Student: What is the target, and what is its site like?

Tutor: It is a DUF2200 domain-containing protein. The site spans helices and adjoining loops, mixing nonpolar side chains with charged ones, mostly arginine and lysine.

Student: Here is the target: MLSTRPADAGYPDGMSRVFTMSVASVYVHYVAKAERKGRTRADVDEVTRWLTGFSQSELEAHLTAGTTFEDFFAAAHLNPEATKITGVICGIRVEEIDDPLMQKIRYLDKLVDEVARGKQMSRILRG

And the starting minibinder, 70 residues long: MSKKEEILKALEENDDKRLLELFLNLVEVAKEFKSLEDFKEFKDSVVKKFGYGPVFFKDGEDELKKREAQ

Predicted structure:
């Protein structure tokens, strides 16, 4: 039985639901969010590749295949500089998240938010 | 049926695919809310039931924050 996660203090119900959602189903929203702010799909792809260690072709293959978040991050070679990603996204402090998979998902959420807010890529891509 | 009501219906029916499609329009939905507080209450109820998704509402919140900061 999976334990209850305290990862989203403002939204405690259903936190594990995202683990089995496809990355592609959320990725379209990441791109839309960036594009509304004058950034590009390429910017979203760049932060995603930086975080996961995927090539562009590997990223595209996962999106096309409908890979779930848990399988996506299981296949990833997470950037060791990801631990420098700190601060609040969606009401939670990323560095305080205990569940490793939820934290990786929130790392990606945080990076996409920074792209959408117009932060320079050199400052988004830590290290 | 309003876009707000379509979202609530998709939630009730557990139609995740439809719900995610409707989320693409949340910025436009936000513009129809009278206050940031009302939109945040709507967000909280949707996210609580869906189990994910505050990130989809952030741009709508930002739009309303700008409107209310005048």
């Amino acid at each position: 039985m999976l334990s209850t996660r305290p990862a989203d203090a403002g939204y405690p119900d259903g936190m594990s639901r995202v683990f089995t959602m496809s990355v592609a189903s959320v990725y379209v929203h990441y791109v839309a969010k960036a594009e509304r702010k004058g950034r590009t799909r390429a910017d979203v792809d760049e932060v995603t590749r930086w975080l996961t260690g995927f090539s562009q072709s590997e990223l595209e293959a996962h999106l096309t295949a409908g890979t779930t978040f848990e399988d996506f991050f299981a296949a990833a070679h997470l950037n060791p500089e990801a631990t420098k990603i700190t601060g609040v996204i969606c009401g939670i402090r990323v560095e305080e998240i205990d569940d490793p998979l939820m934290q990786k998902i929130r790392y990606l959420d945080k990076l996409v938010d920074e792209v959408a807010r117009g932060k320079q890529m050199s400052r988004i891509l830590r290290g | 049926m309003s876009k707000k009501e379509e979202i609530l219906k998709a939630l009730e029916e557990n139609d995740d695919k439809r719900l995610l499609e409707l989320f693409l329009n949340l910025v436009e939905v936000a513009k129809e809310f009278k206050s940031l507080e009302d939109f945040k209450e709507f967000k909280d109820s949707v996210v609580k039931k869906f189990g994910y998704g505050p990130v989809f509402f952030k741009d709508g919140e930002d739009e309303l924050k700008k409107r209310e900061a005048q």

How is each swap in the binder judged?

Tutor: Structures and binding changes alike are computed, not measured in the lab. Each round is compared with the parent, the best design so far.

Student: What comes of L to H at position 20 with G to R at position 51?

Tutor: Predicted affinity falls, so the start remains the parent. Helix 2 loses a nonpolar side chain and a loop loses a flexible glycine, but neither design is placed reliably on the target, so contacts offer no explanation.

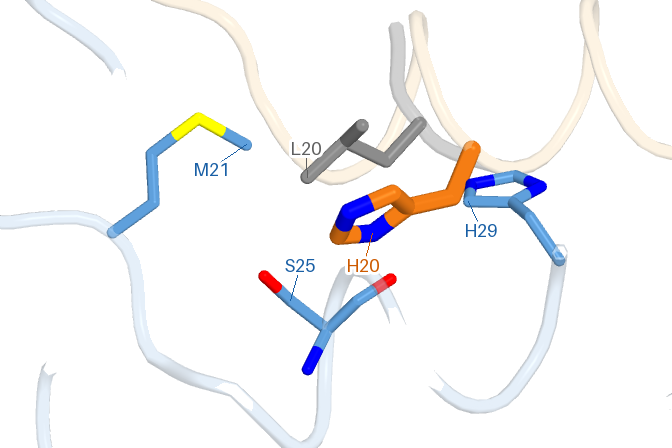
L to H at position 20, with the old side chain gray, the new one orange and target M21, S25 and H29 blue. Here and below, any dashes link polar atoms that lie close in one sampled model; only those that persist from model to model count as bonds in the text.

Student: And L to Y at position 24 with F to E at position 50?

Tutor: The pair ranks lower and is dropped. These swaps make helices 2 and 4 more polar, but the binding arrangement is still uncertain, and so is the cause.

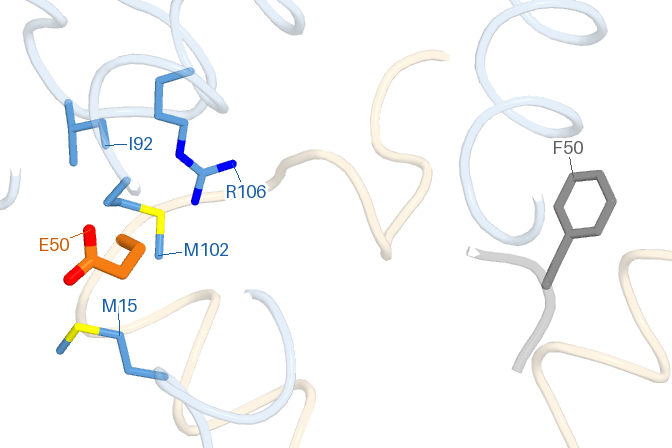
F to E at position 50, with the old binder laid onto the new pose, beside target M15, I92, M102 and R106.

Student: What about D to W at position 59?

Tutor: Predicted affinity is lower, and D59 stays. An acid in helix 5 may suit this basic site better than a bulky ring, though there are no dependable contacts to check.

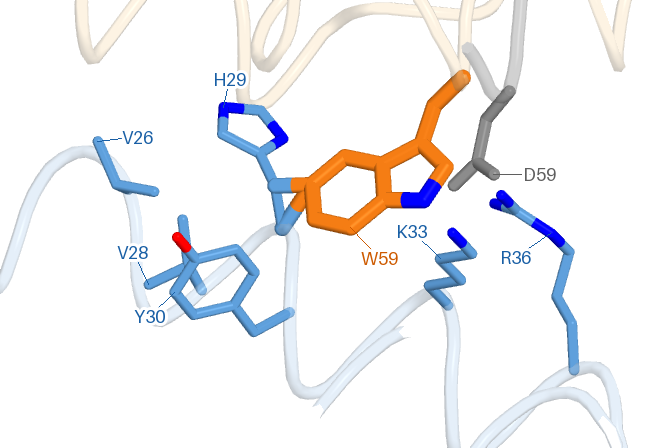
D to W at position 59, with the old binder laid onto the new pose, beside target H29, Y30, K33 and R36.

Student: K to R at position 43?

Tutor: Predicted affinity rises, making this the parent. The binder now has a credible placement, with R43 in helix 4 resting against target C90. Both side chains are positive, so arginine's broad, flat end may be what suits that target loop.

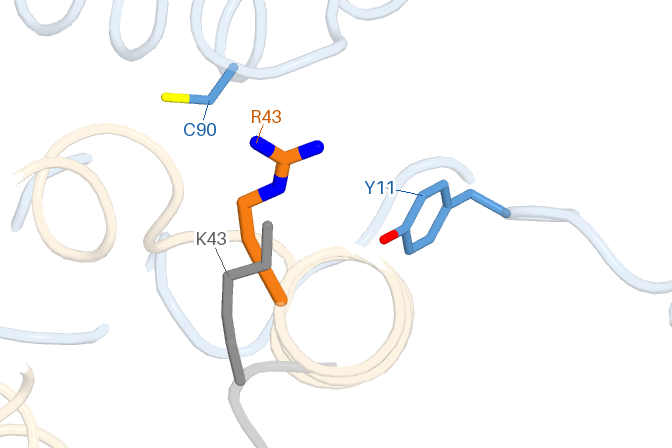
K to R at position 43, with target Y11 and C90.

Student: How about R to F at position 43 with Y to F at position 52?

Tutor: Predicted affinity falls sharply, and the parent stands. Binder R43 lay against target C90, while binder loop residue Y52 grazed target V18 and R106. The variant has no reliable placement. Losing arginine is a plausible cause, but the missing hydroxyl could matter too.

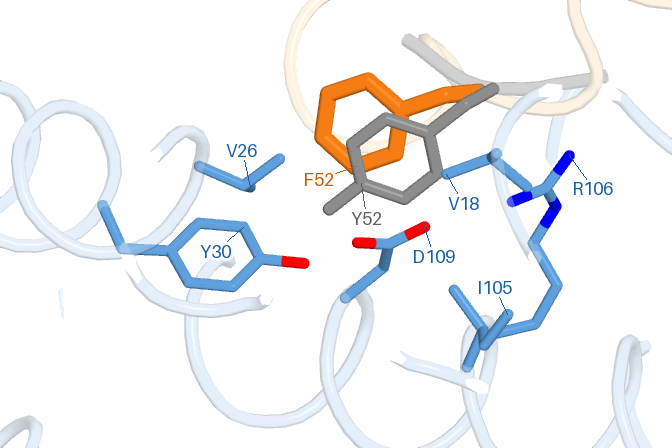
Y to F at position 52, with target V18, V26, Y30 and R106.

Student: G to S at position 51 and D to E at position 62?

Tutor: This ranks lower, so neither is kept. In the parent, the backbone of G51 hydrogen-bonds to target R106, and D62 in helix 5 just reaches target K37. After the swaps, the placement becomes uncertain. The binder loop may need glycine's flexibility, but this round cannot separate the two effects.

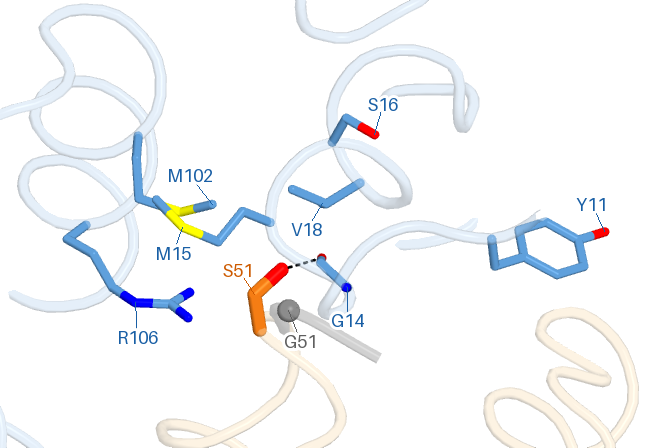
G to S at position 51, with target S16, V18, M102 and R106.

Student: What follows from N to D at position 14 with K to A at position 58?

Tutor: Predicted affinity is about the same, and the parent is retained. In a binder loop, D14 makes a salt bridge to target R17, where N14 made a hydrogen bond. In helix 5, A58 removes a positive charge near target R117, which now pairs with binder D62. However, binder G51 loses its bond to target R106, so gains and losses may cancel.

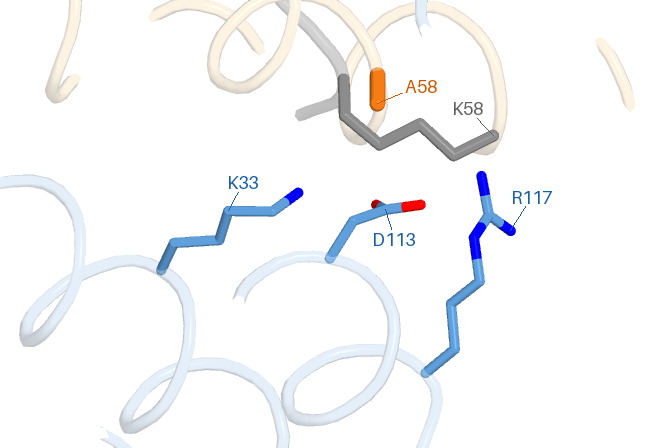
K to A at position 58, with target K33, D113 and R117.

Student: And F to S at position 50 with K to S at position 58?

Tutor: Predicted affinity increases, and both carry forward. Binder F50 leaned on target R17 and made a backbone hydrogen bond to target S16; the serine only brushes target R17 and V18. Binder S58 trades lysine's likely repulsion from target R117 for a hydrogen bond to target K33. That looks favorable, although either swap could be responsible.

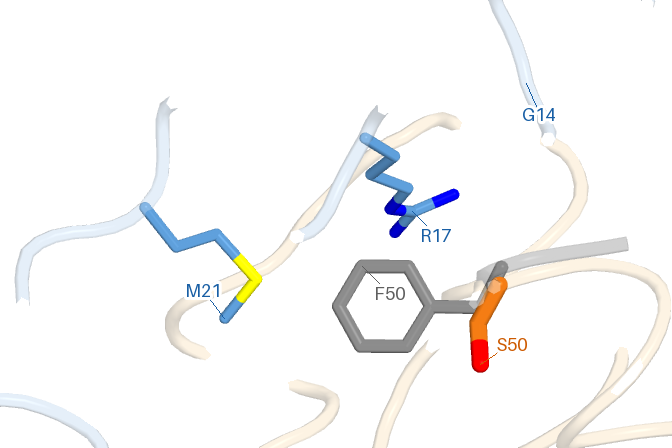
F to S at position 50, with target G14, R17 and M21.

Student: What does R to I at position 43 do?

Tutor: The variant is predicted to bind more weakly, so R43 stays. Arginine meets target C90, whereas isoleucine holds no lasting contact. The shorter, branched side chain probably lacks the reach.

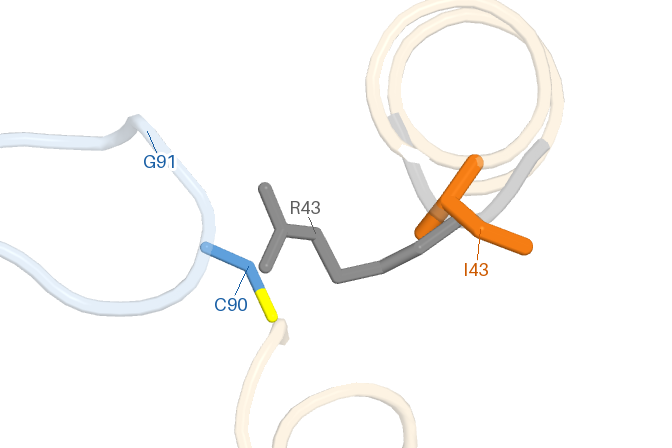
R to I at position 43, with target C90 and G91.

Student: R to W at position 43 with S to E at position 50?

Tutor: That ranks far lower and is discarded. The parent's R43 meets target C90 and its S50 skims target R17 and V18, but the variant cannot be placed with confidence. Bulk may be no substitute for arginine, though the glutamate could share the blame.

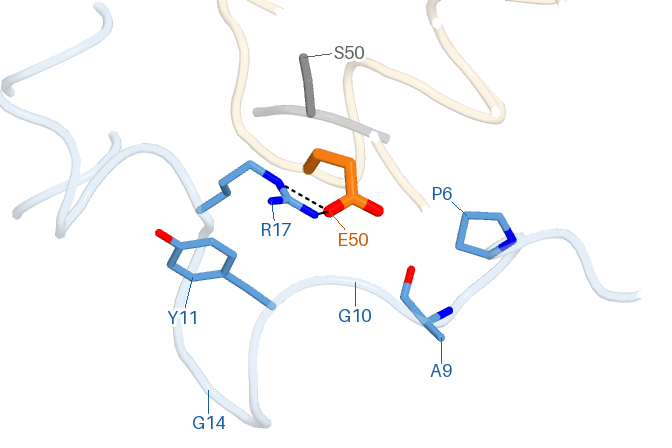
S to E at position 50, with target Y11, G14 and R17.

Student: How about L to A at position 24 and Y to A at position 52?

Tutor: Predicted affinity is higher, giving a new parent. Binder L24 pressed against target H29, while alanine lightly touches target H29 and R36. Binder A52 keeps tyrosine's contacts with target V18 and M21 but gives up target V26, which binder L20 now covers. Binder S50 also gains a hydrogen bond with target V18, backbone to backbone. Together, the smaller side chains may let the chains settle closer.

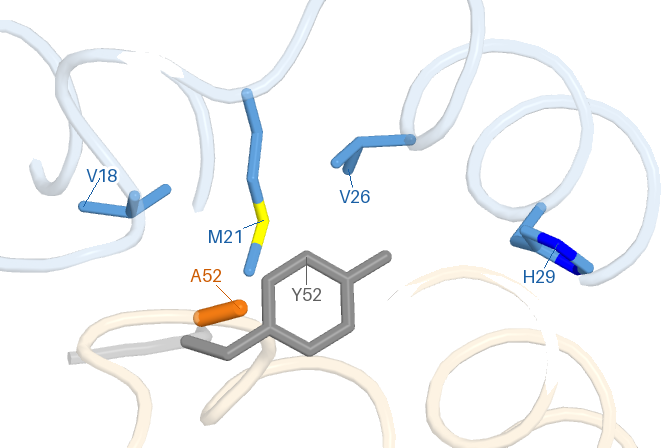
Y to A at position 52, with target V18, M21, V26 and H29.

Student: And A to W at position 52?

Tutor: Predicted affinity decreases, so alanine stays. Tryptophan keeps target V18 and M21 and adds target V26, F69 and I105, while binder K49 gains a backbone bond with target G14. Yet binder S50 loses its backbone bond with target V18, and binder L20 leaves target S25. The large ring seems to buy extra contact at the cost of a better fit.

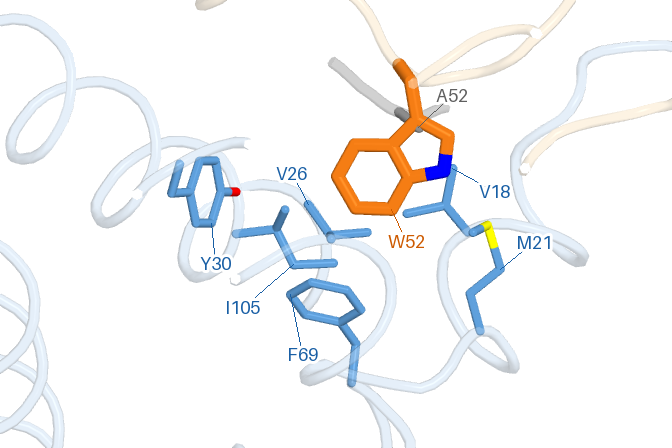
A to W at position 52, with target V18, M21, V26, F69 and I105.

Student: P to A at position 54?

Tutor: This is predicted to bind more tightly and becomes the parent. Both residues sit against target C90 and R106, so contacts don't explain the gain. Perhaps alanine eases a backbone constraint in helix 5.

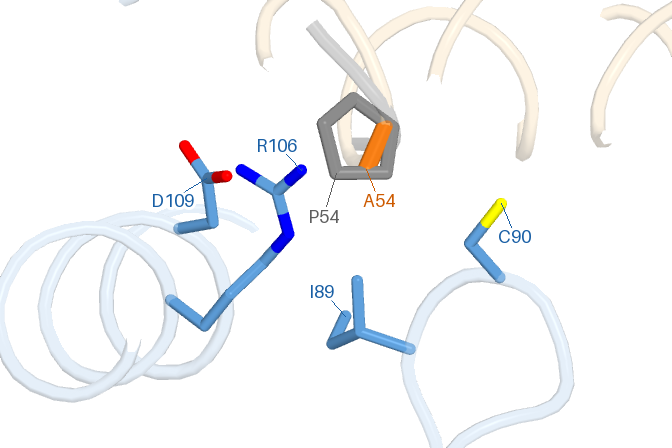
P to A at position 54, with target I89, C90, R106 and D109.

Student: What about L to Y at position 11 with N to D at position 14?

Tutor: It ranks lower, and both are left behind. In helix 1, Y11 keeps leucine's backbone hydrogen bond to target R17 and also lies against it. Binder D14 turns a faint contact with that arginine into a salt bridge. These apparent gains leave the drop unexplained.

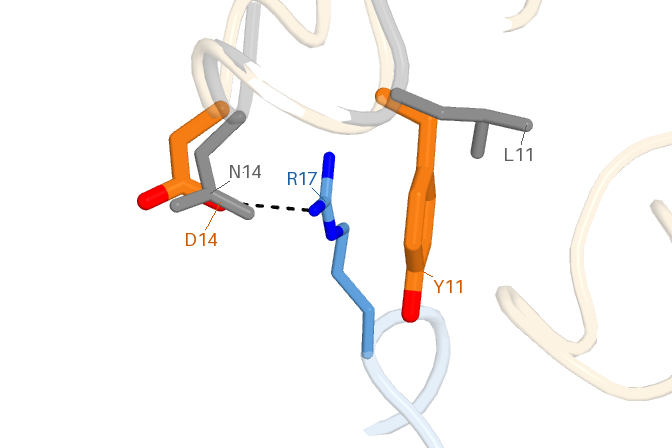
L to Y at position 11 and N to D at position 14, with target R17.

Student: R to D at position 43 with K to V at position 49?

Tutor: Predicted affinity falls steeply, leaving the parent in place. Binder D43 scarcely reaches target C90, and binder D59 loses its salt bridge to target K37. Position 49, also in helix 4, grazes target R17 either way. The contacts point toward the lost arginine, but that is an inference.

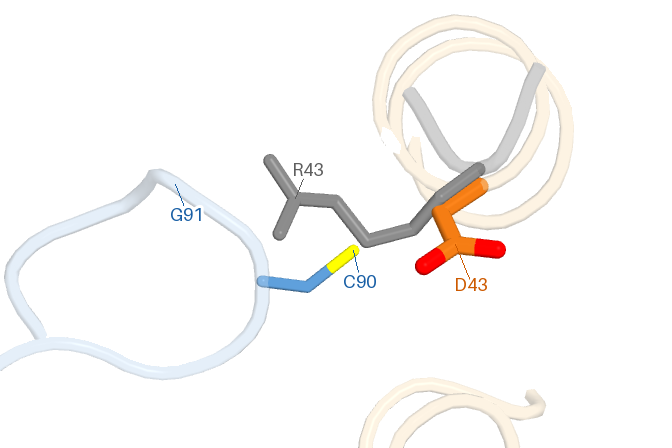
R to D at position 43, with target C90 and G91.

Student: And E to Q at position 6 with L to S at position 26?

Tutor: Predicted affinity rises, and both join the parent. These positions, in helices 1 and 3, have no consistent target contact before or after. Any effect is presumably indirect, perhaps through the binder's charge or fold.

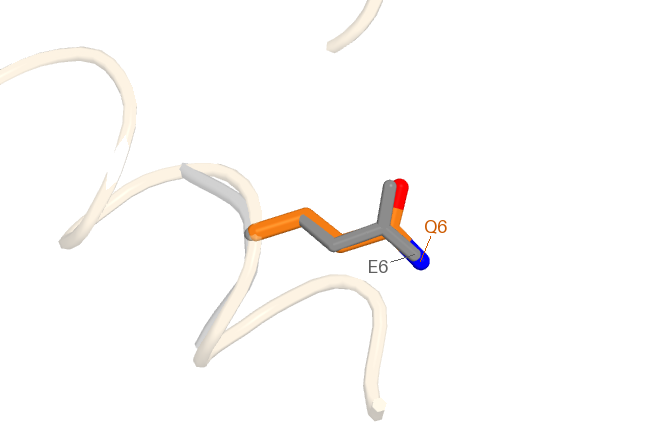
E to Q at position 6, with no target residue close enough to draw.

Student: How does R to S at position 43 with K to N at position 49 fare?

Tutor: Predicted affinity is lower, so the parent holds. Binder S43 keeps only a trace of arginine's contact with target C90. Binder N49 gains a backbone hydrogen bond to target R17, but the bonds from binder L11 to target R17 and binder S50 to target V18 disappear. Binder L20 also shifts from target S25 to M21. The new contacts apparently fail to compensate.

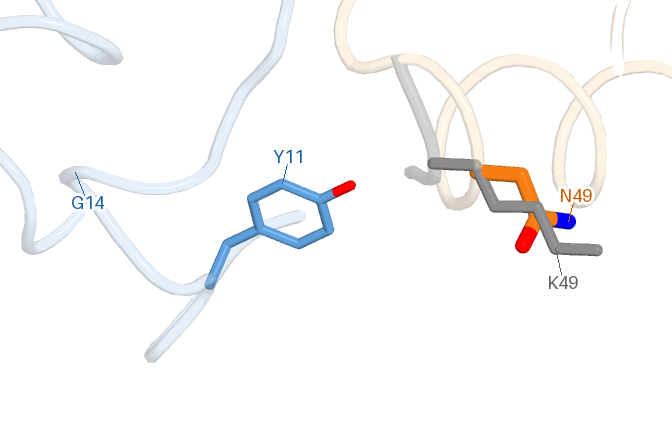
K to N at position 49, with target Y11 and G14.

Student: E to H at position 21 with V to K at position 55?

Tutor: The pair ranks far lower and is rejected. In the parent, E21 in helix 2 only brushes target H29, whereas V55 in helix 5 nestles among target Y30, K33, D109 and D113. The variant has no dependable placement. A long, charged lysine may fit that space poorly despite the nearby acids, although its effect isn't isolated.

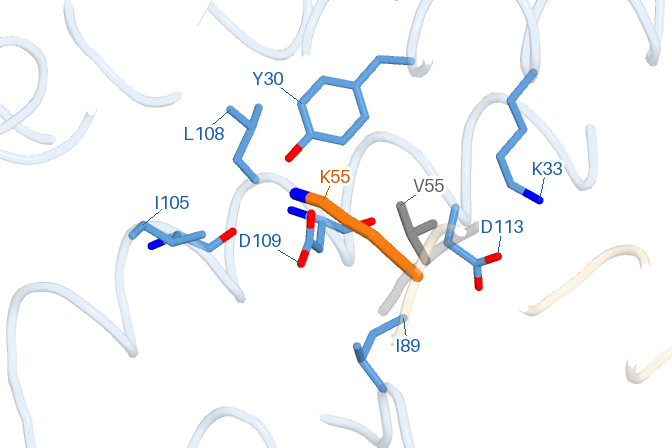
V to K at position 55, with the variant laid onto the parent's pose, beside target Y30, K33, D109 and D113.

Student: Which design is best overall?

Tutor: The current parent, which ranks far higher than the start and has a confidently predicted interface. It carries Q6, A24, S26, R43, S50, A52, A54 and S58.

Its sequence is: MSKKEQILKALEENDDKRLLELFANSVEVAKEFKSLEDFKEFRDSVVKKSGAGAVFFSDGEDELKKREAQ

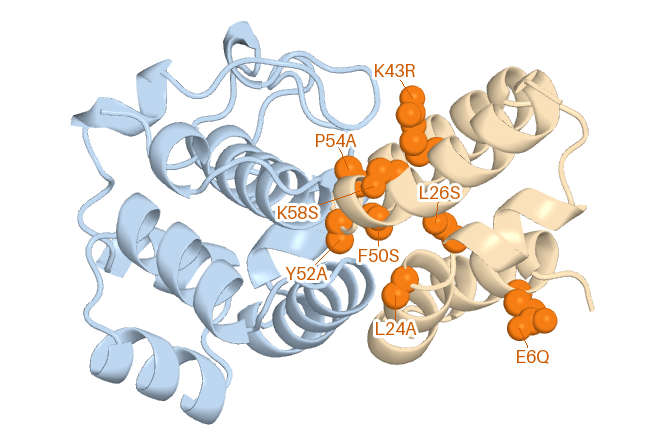
The whole final complex, with the target pale blue, the binder pale orange and side chains that differ from the start as orange spheres.

Student: So what does this target want from a binder?

Tutor: The predictions favor nonpolar contacts bordered by polar and acidic ones. Binder V55 and F56 meet the target helix around Y30, binder L20 covers target S25 and V26, and binder R43, V47 and A54 rest against target C90. Binder S58 hydrogen-bonds to target K33 and D113. Aspartates answer the target's positive charges: binder D16 pairs with target R17, binder D59 with target K33, R36 and K37, and binder D62 with target R117. Several of these positions are never varied alone, so their roles are read from the modelled structure.

Small residues are favored at binder positions 24, 50, 52 and 54, along with glycine at 51, in a fit that lets the backbones of 50 and 51 bond to target V18 and R106. The predictions argue against replacing binder R43, against tryptophan at 52 or 59 and, less certainly, against lysine at 55. They also warn against adding contacts for their own sake, since a side chain that touches more of this target can still lower predicted affinity.